Researcher: The target is a DUF5753 domain-containing protein from Streptomyces: MDRAKLPLFFQDFALIEAEAISRMCYEPLLIPGLLQTENYARALFSAHCPPLGEEMIDQNVEARLSRQKLLTRTPPVETCFIIGETALKSMAGSIEVVRGQLQHLLKQGEMRNIEIQVMPSDRGFHPGLNGPVVLMETMEHRQVGYIESQGVGLVITDPAQVSGFALRYGKLRTQALNAEDSAQLIERVAGDT

The starting minibinder is: MKQYAVKAYYYEGDDLRGMLSSEFATDDEDEIERRLEEMRERAEEMFGPNFKLELEEAPFLFI

Co-folded model of the target and the binder:
């Protein structure tokens, strides 16, 4: 009863994510947070504006890594990631950080509950040009959308709006490389210094 | 310096239909008040007058 009357925890993105049975993500410019290595996440938070203190960076990195336990949860969550090719080539601190991040993606993509696709830079116009999107289904089979723009996140539960996000994600999935071709591209980018 | 999330929750009757969230770091109480007012204005424009505003101290989720 309490959650039905005050679904604040249901609508909080982190809490919704913790209750998900499926999570589909499109991230055009960055490696998705659930797939980030410690060194990548640290480089990202170190570039934050305004500058964060070292202790605050440590706290954010720790929270980011703790959130990744979702990927190995029992019962499993089906996770799908479409990552922009640009995100694979972004300099996150050093070449070593980027290479380690890409090798991590290859390892994670071998897990049964993790599918990683790459959206090639040469696709022209497609629905993903409007920015990142996350779609989730909860254990209670509620559909949730999430978008983020300019430092503001929006959680959406209206079925008509969520259905629109699902349609757009489906089109992105057909335009992205399949998982095998995506892994080959990631390997090639990681091999190029 | 502390990290905050300002959240606006929109209800239709008993049903929560949406939430806005904005994350920032500051040690300036005036900035906290500005961020709250900005979210209030944004939430009112998006949801109308019937929303709840909360300030929470938490690590960043976004990026």
């Amino acid at each position: 009863m309490d959650r039905a009357k005050l679904p604040l925890f249901f609508q909080d993105f982190a809490l919704i994510e913790a209750e998900a049975i499926s999570r589909m993500c499109y991230e055009p410019l960055l490696i998705p947070g659930l797939l980030q290595t410690e060194n990548y996440a640290r480089a990202l938070f170190s570039a934050h504006c305004p500058p964060l203190g070292e202790e605050m960076i440590d706290q954010n990195v720790e929270a980011r890594l703790s959130r990744q336990k979702l990927l190995t949860r029992t019962p499993p969550v089906e996770t799908c990631f479409i990552i922009g090719e640009t995100a694979l080539k972004s300099m996150a601190g050093s070449i070593e950080v980027v290479r380690g991040q890409l090798q991590h993606l290859l390892k994670q993509g071998e897990m049964r509950n993790i599918e990683i696709q790459v959206m090639p830079s040469d696709r022209g116009f497609h629905p993903g040009l409007n920015g990142p999107v996350v779609l989730m289904e909860t254990m209670e089979h509620r559909q949730v959308g999430y978008i983020e723009s300019q430092g503001v996140g929006l959680v959406i539960t209206d079925p008509a709006q969520v259905s629109g996000f699902a349609l757009r994600y489906g089109k992105l999935r057909t335009q992205a490389l399949n998982a095998e071709d995506s892994a080959q591209l990631i390997e090639r980018v990681a091999g190029d210094t | 310096m502390k990290q905050y999330a300002v959240k606006a929750y929109y209800y239709e009757g008993d049903d929560l239909r949406g939430m806005l969230s904005s994350e920032f770091a500051t040690d300036d109480e005036d900035e906290i008040e500005r961020r709250l007012e900005e979210m209030r204005e944004r939430a009112e424009e998006m949801f109308g007058p019937n929303f709840k505003l909360e300030l929470e101290e938490a690590p960043f989720l976004f990026i």

Modeller: Every structure and outcome here is a prediction, with no measured affinity behind it.

Researcher: What happens with Y9R, S21V and I63V in the binder?

Modeller: The mutant ranks higher and becomes the baseline. Tyr9 only grazes the target's Leu8, whereas Arg9 hydrogen-bonds to the target's Gln11 backbone. Val21, a natural strand former, keeps the backbone hydrogen bond to the target's Gly153 and adds packing there. Val63 rests on the target's Leu44, as isoleucine does. The credit can't be divided among them.

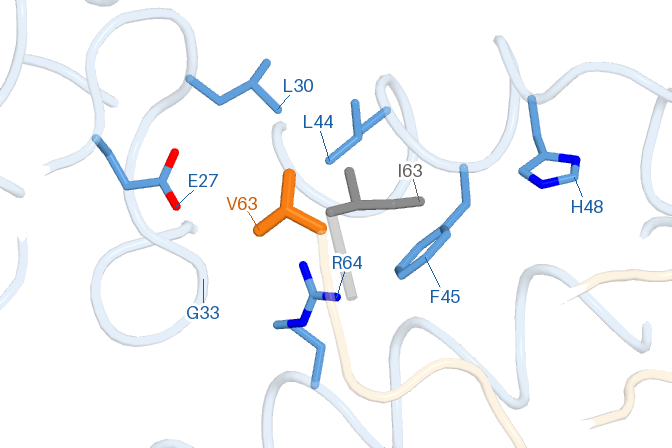
I63V near target Leu30, Leu44 and Phe45, with the old side chain gray, the new one orange and target residues blue. Only one of the repeated predictions is pictured each time, with dashes for its possible hydrogen bonds; a bond that most other predictions lack is treated as absent in the text.

Researcher: How about F60T and L61W, in the binder's tail?

Modeller: This ranks far lower, with no reliable bound structure. In the baseline, Phe60 nestles among the target's Phe45, His48, Leu52 and Asn60, while Leu61 lies against its Phe13 and Arg67. Threonine may be too small for the first site, or tryptophan too bulky for the second.

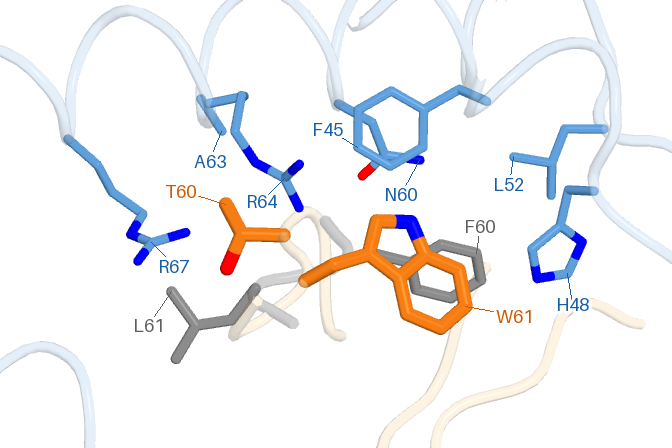
F60T and L61W among target Phe45, His48, Asn60 and Arg67.

Researcher: And Q3L with L20Q?

Modeller: The pair ranks far lower, and its placement is uncertain. The binder's Gln3 normally lies on the target's Met56 and hydrogen-bonds to Asn60, which a leucine side chain cannot do. Its Leu20 covers the target's Val152 and Leu154, a greasy surface probably less suited to glutamine.

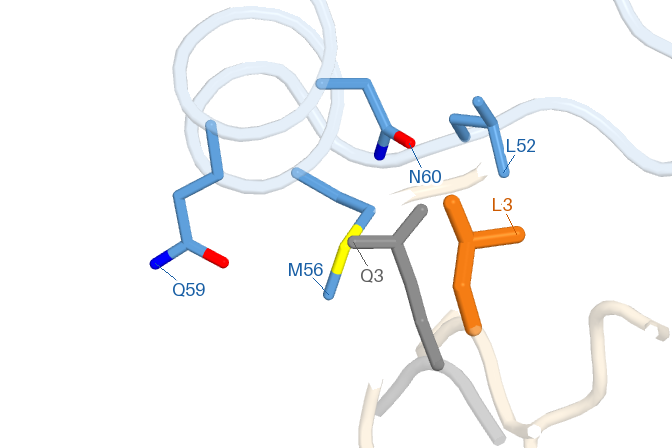
Q3L beside target Met56 and Asn60.

Researcher: What do M1Y and K7N do?

Modeller: They put the design far below the baseline. The binder's first residue moves from the target's Met56 to Pro50 and Pro51. Neutral Asn7 loses the salt bridge that Lys7 makes with the target's Asp12, and binder Leu61 loses contacts with target Arg64 and Arg67. The missing charge pair is a plausible cause, though it isn't isolated.

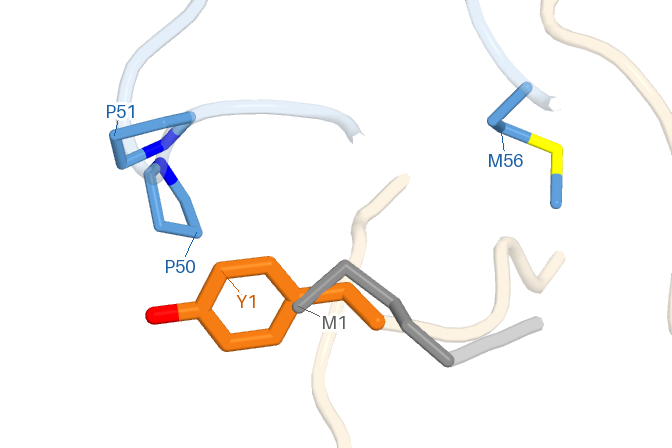
M1Y with target Pro50, Pro51 and Met56.

Researcher: Suppose the binder carries Q3Y, L16H and M19F.

Modeller: It ranks far lower, without a trustworthy binding mode. Gln3's amide is gone, and the other replacements fall on the strand that pairs with the target. There Leu16 makes a backbone hydrogen bond to the target's Thr157, and Met19 both pairs with and leans on its Val155. Rigid rings might fit poorly, but I can't single one out.

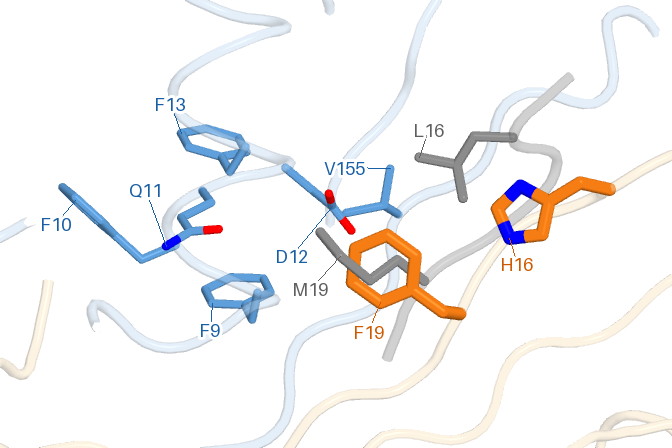
M19F and L16H near target Gln11, Asp12 and Val155.

Researcher: What about Q3F and D14P?

Modeller: That mutant also ranks far lower and has no dependable placement. Phenylalanine cannot supply Gln3's hydrogen bond to the target's Asn60. The binder's Asp14 has no lasting target contact, although proline could distort its loop.

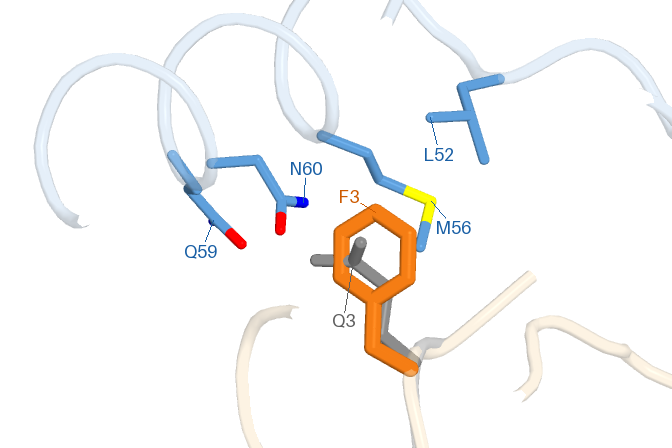
Q3F next to target Leu52, Met56 and Asn60.

Researcher: How do D14N and D15R fare?

Modeller: Together they rank lower. Binder position 14 stays free of steady contacts. Asp15, at the start of the pairing strand, forms a salt bridge with the target's Arg142, and Arg15 finds no lasting partner. Charge reversal probably costs more than is gained from a new backbone bond between binder Glu23 and target Gly151.

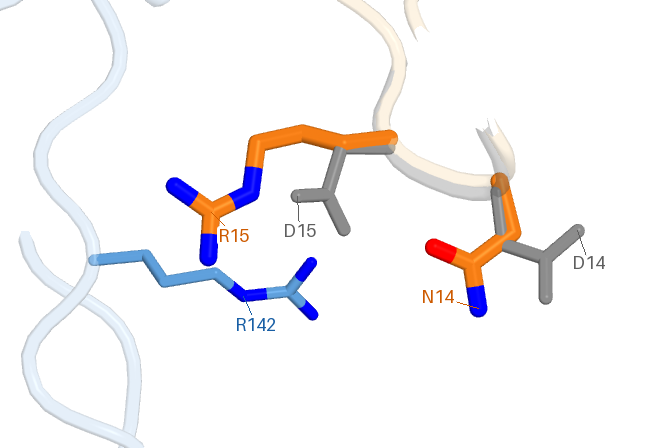
D15R and D14N with target Arg142.

Researcher: Where do R9Y, G18F and A25F leave the design?

Modeller: Lower in rank, despite added packing. Tyr9 retains the bond to the target's Gln11 backbone. Gly18 and Ala25 hardly reach the target, while Phe18 meets its Leu154, Ile156, Asp158 and Gln161, and Phe25 its His48, Leu52 and Met56. However, the binder's Met1, Phe60 and Leu61 all lose contacts, so the rings may be displacing established interactions.

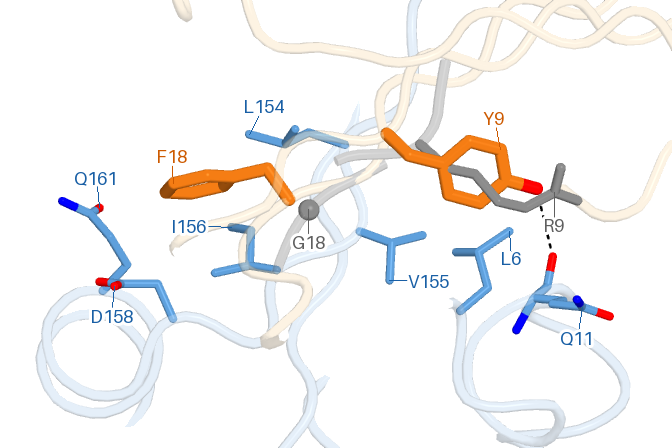
G18F and R9Y with target Gln11, Leu154, Ile156 and Gln161.

Researcher: And R9I with F62Y?

Modeller: The ranking is about level, and the baseline stays. Ile9 gives up the bond to the target's Gln11, suggesting that it is dispensable. Tyr62 packs against the target's Phe13 and Tyr146 as phenylalanine does, though without the backbone bond to Arg64. Binder Leu61 also sheds some packing.

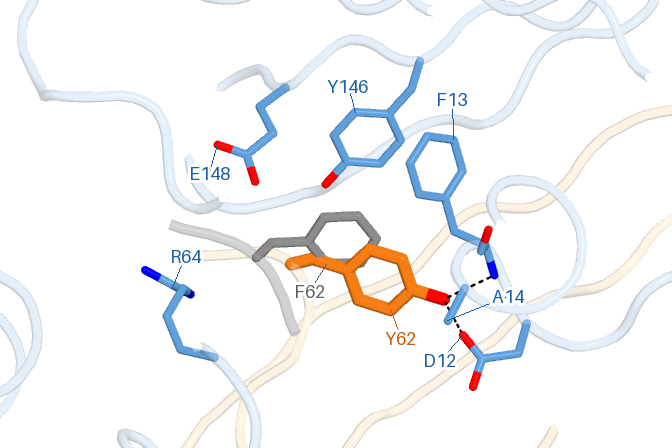
F62Y near target Phe13, Arg64 and Tyr146.

Researcher: What comes of K2R, Q3D and L16K?

Modeller: A far lower rank, and no credible bound arrangement. The binder's Lys2 only brushes the target's Met56, so its replacement seems the mildest. Asp3 is shorter than glutamine and charged, and may miss the target's Asn60. Lys16 adds a charge where the binder's backbone meets target Thr157.

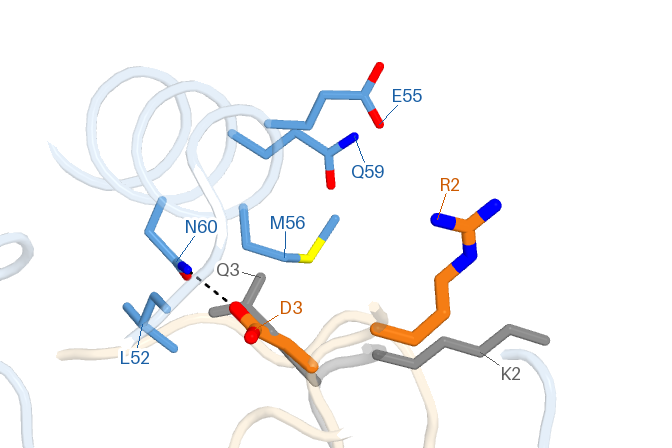
Q3D and K2R by target Glu55, Met56 and Asn60.

Researcher: What if the replacements are L20G, R42S and F60L?

Modeller: The mutant ranks far lower, and where it sits is unclear. All three shrink side chains that touch the target: Leu20 on its Val152 and Leu154, the binder helix's Arg42 on its Val152, and Phe60 beside its Phe45 and His48. Lost packing is a likely cause, and glycine may also loosen the strand.

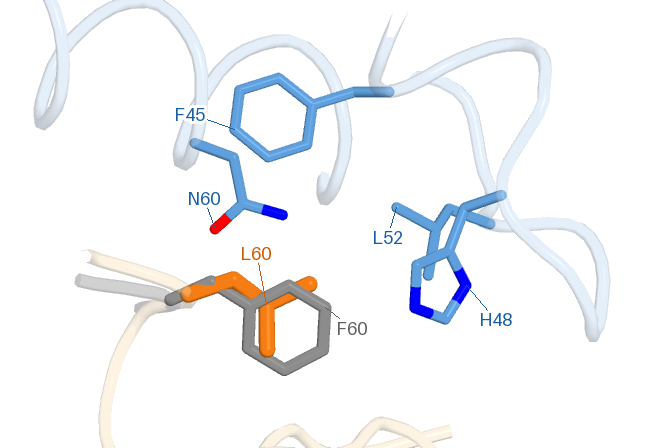
F60L among target Phe45, His48, Leu52 and Asn60.

Researcher: How does L16F with V63P compare?

Modeller: It ranks higher, so both replacements join the baseline. Phe16 gains hydrophobic contact with the target's Val155, and its backbone bond switches from target Thr157 to Arg142. Pro63 trades the target's Leu44 for Leu30 and makes a backbone hydrogen bond to Arg64. A broader side chain on the strand or a stiffer tail could each help.

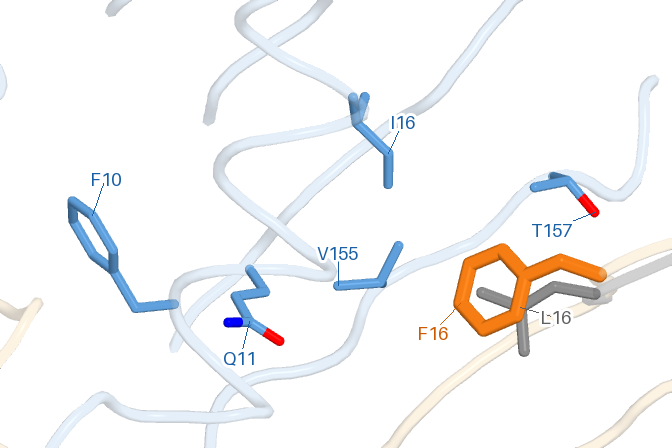
L16F with target Phe10, Gln11, Val155 and Thr157.

Researcher: What about Q3K and F62I?

Modeller: These rank far lower, leaving the complex poorly defined. Lys3 puts a charge in place of the amide that bonds to the target's Asn60. Ile62 removes the ring lying against the target's Phe13 and Tyr146. Suspicion falls on position 3, since every mutant altering it fares badly, though it never changes alone.

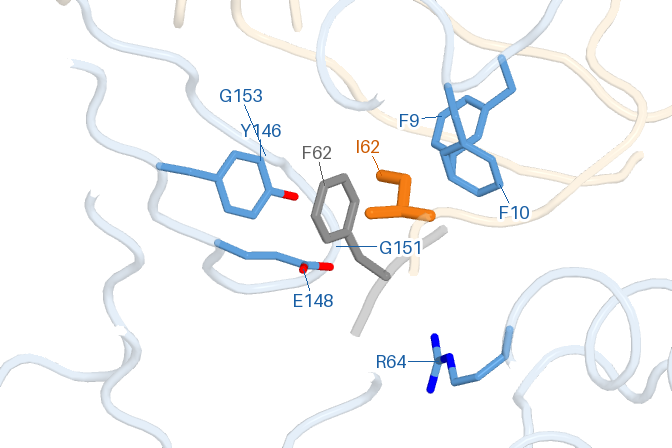
F62I near target Arg64, Tyr146 and Glu148.

Researcher: And L61D with F62G?

Modeller: The rank hardly moves, so neither is kept. Leu61's packing against the target's Phe10, Phe13 and Arg67 gives way to an Asp61 salt bridge with Arg67. Gly62 bonds to that arginine through its backbone, and Pro63 shifts from the target's Leu30 and Arg64 to Tyr146, which Phe62 vacates. The tail apparently can rearrange, with polar contacts offsetting lost packing.

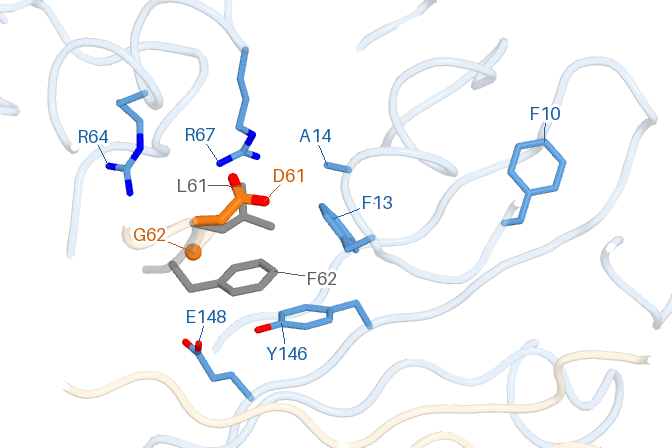
L61D and F62G with target Phe13, Arg67 and Tyr146.

Researcher: What is the result of R17M, L20H and E56S?

Modeller: The design drops far down the ranking. Met17 reaches the target's Ala4 and Lys5 but loses Arg17's backbone-to-backbone pairing with Thr157, though another bond there survives. His20 touches the target's Leu154 but no longer Val152, and Ser56 loses Glu56's marginal contacts. The salt bridge from binder Asp15 to target Arg142 also goes. Despite some new contacts, the strand may be seated less well.

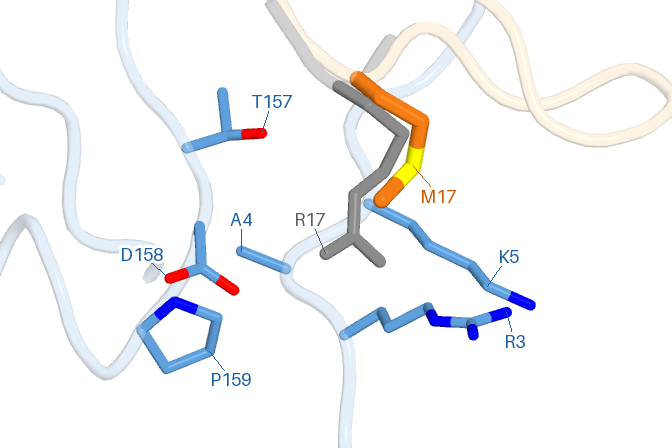
R17M beside target Ala4, Lys5 and Thr157.

Researcher: How about R17K, G18A and L61D?

Modeller: This mutant ranks higher and takes over as the baseline. Lys17 preserves arginine's charge and backbone bonds to the target's Thr157. Ala18, like glycine, just skims the target's Val155, but may stiffen the strand. Asp61 gives up leucine's packing and sits near the target's Asp12, a like charge, with no salt bridge to Arg67. The contacts don't explain the gain.

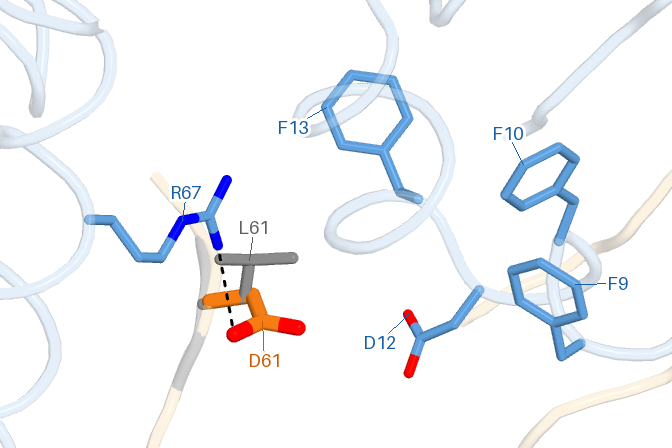
L61D near target Asp12, Phe13 and Arg67.

Researcher: Which design is best overall?

Modeller: That one, which ranks far higher than the start and has a confidently predicted interface. It carries Y9R, L16F, R17K, G18A, S21V, L61D and I63P: MKQYAVKARYYEGDDFKAMLVSEFATDDEDEIERRLEEMRERAEEMFGPNFKLELEEAPFDFP

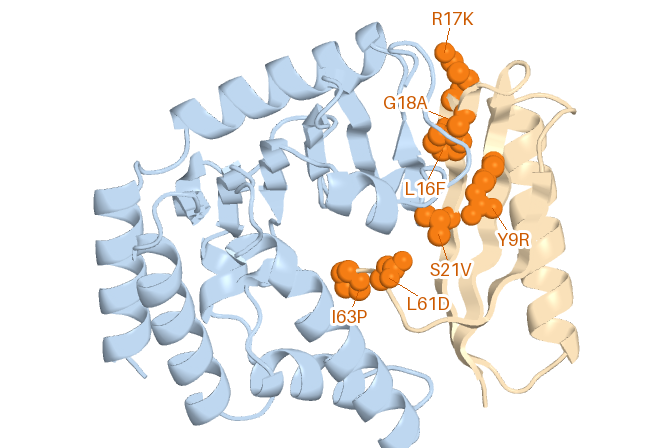
The final complex, with the target pale blue, the binder pale orange and side chains that differ from the start as orange spheres.

Researcher: So what does this target want from a binder?

Modeller: The predictions favor a strand whose positions 17, 19 and 21 pair through the backbone with the target's Thr157, Val155 and Gly153. Along it they favor hydrophobic Phe16, Met19, Leu20 and Val21, a small residue at 18, and lysine or arginine at 17.

At the target's helices, they favor keeping the binder's Gln3 as an amide partner for Asn60, and its Phe60 as a ring against Phe45 and His48. Binder Lys7 supplies a positive charge for target Asp12. The tail's end is more forgiving: leucine or aspartate serves at 61, and the ring at 62 can go when Asp61 accompanies the change. The best design has proline at 63, against the target's Leu30.

The predictions disfavor mutants that replace Gln3, remove Lys7's charge, reverse Asp15's, shrink Phe60, make position 20 polar or tiny, or add rings at 18 and 25. Since replacements always come in groups, each of these preferences is an inference.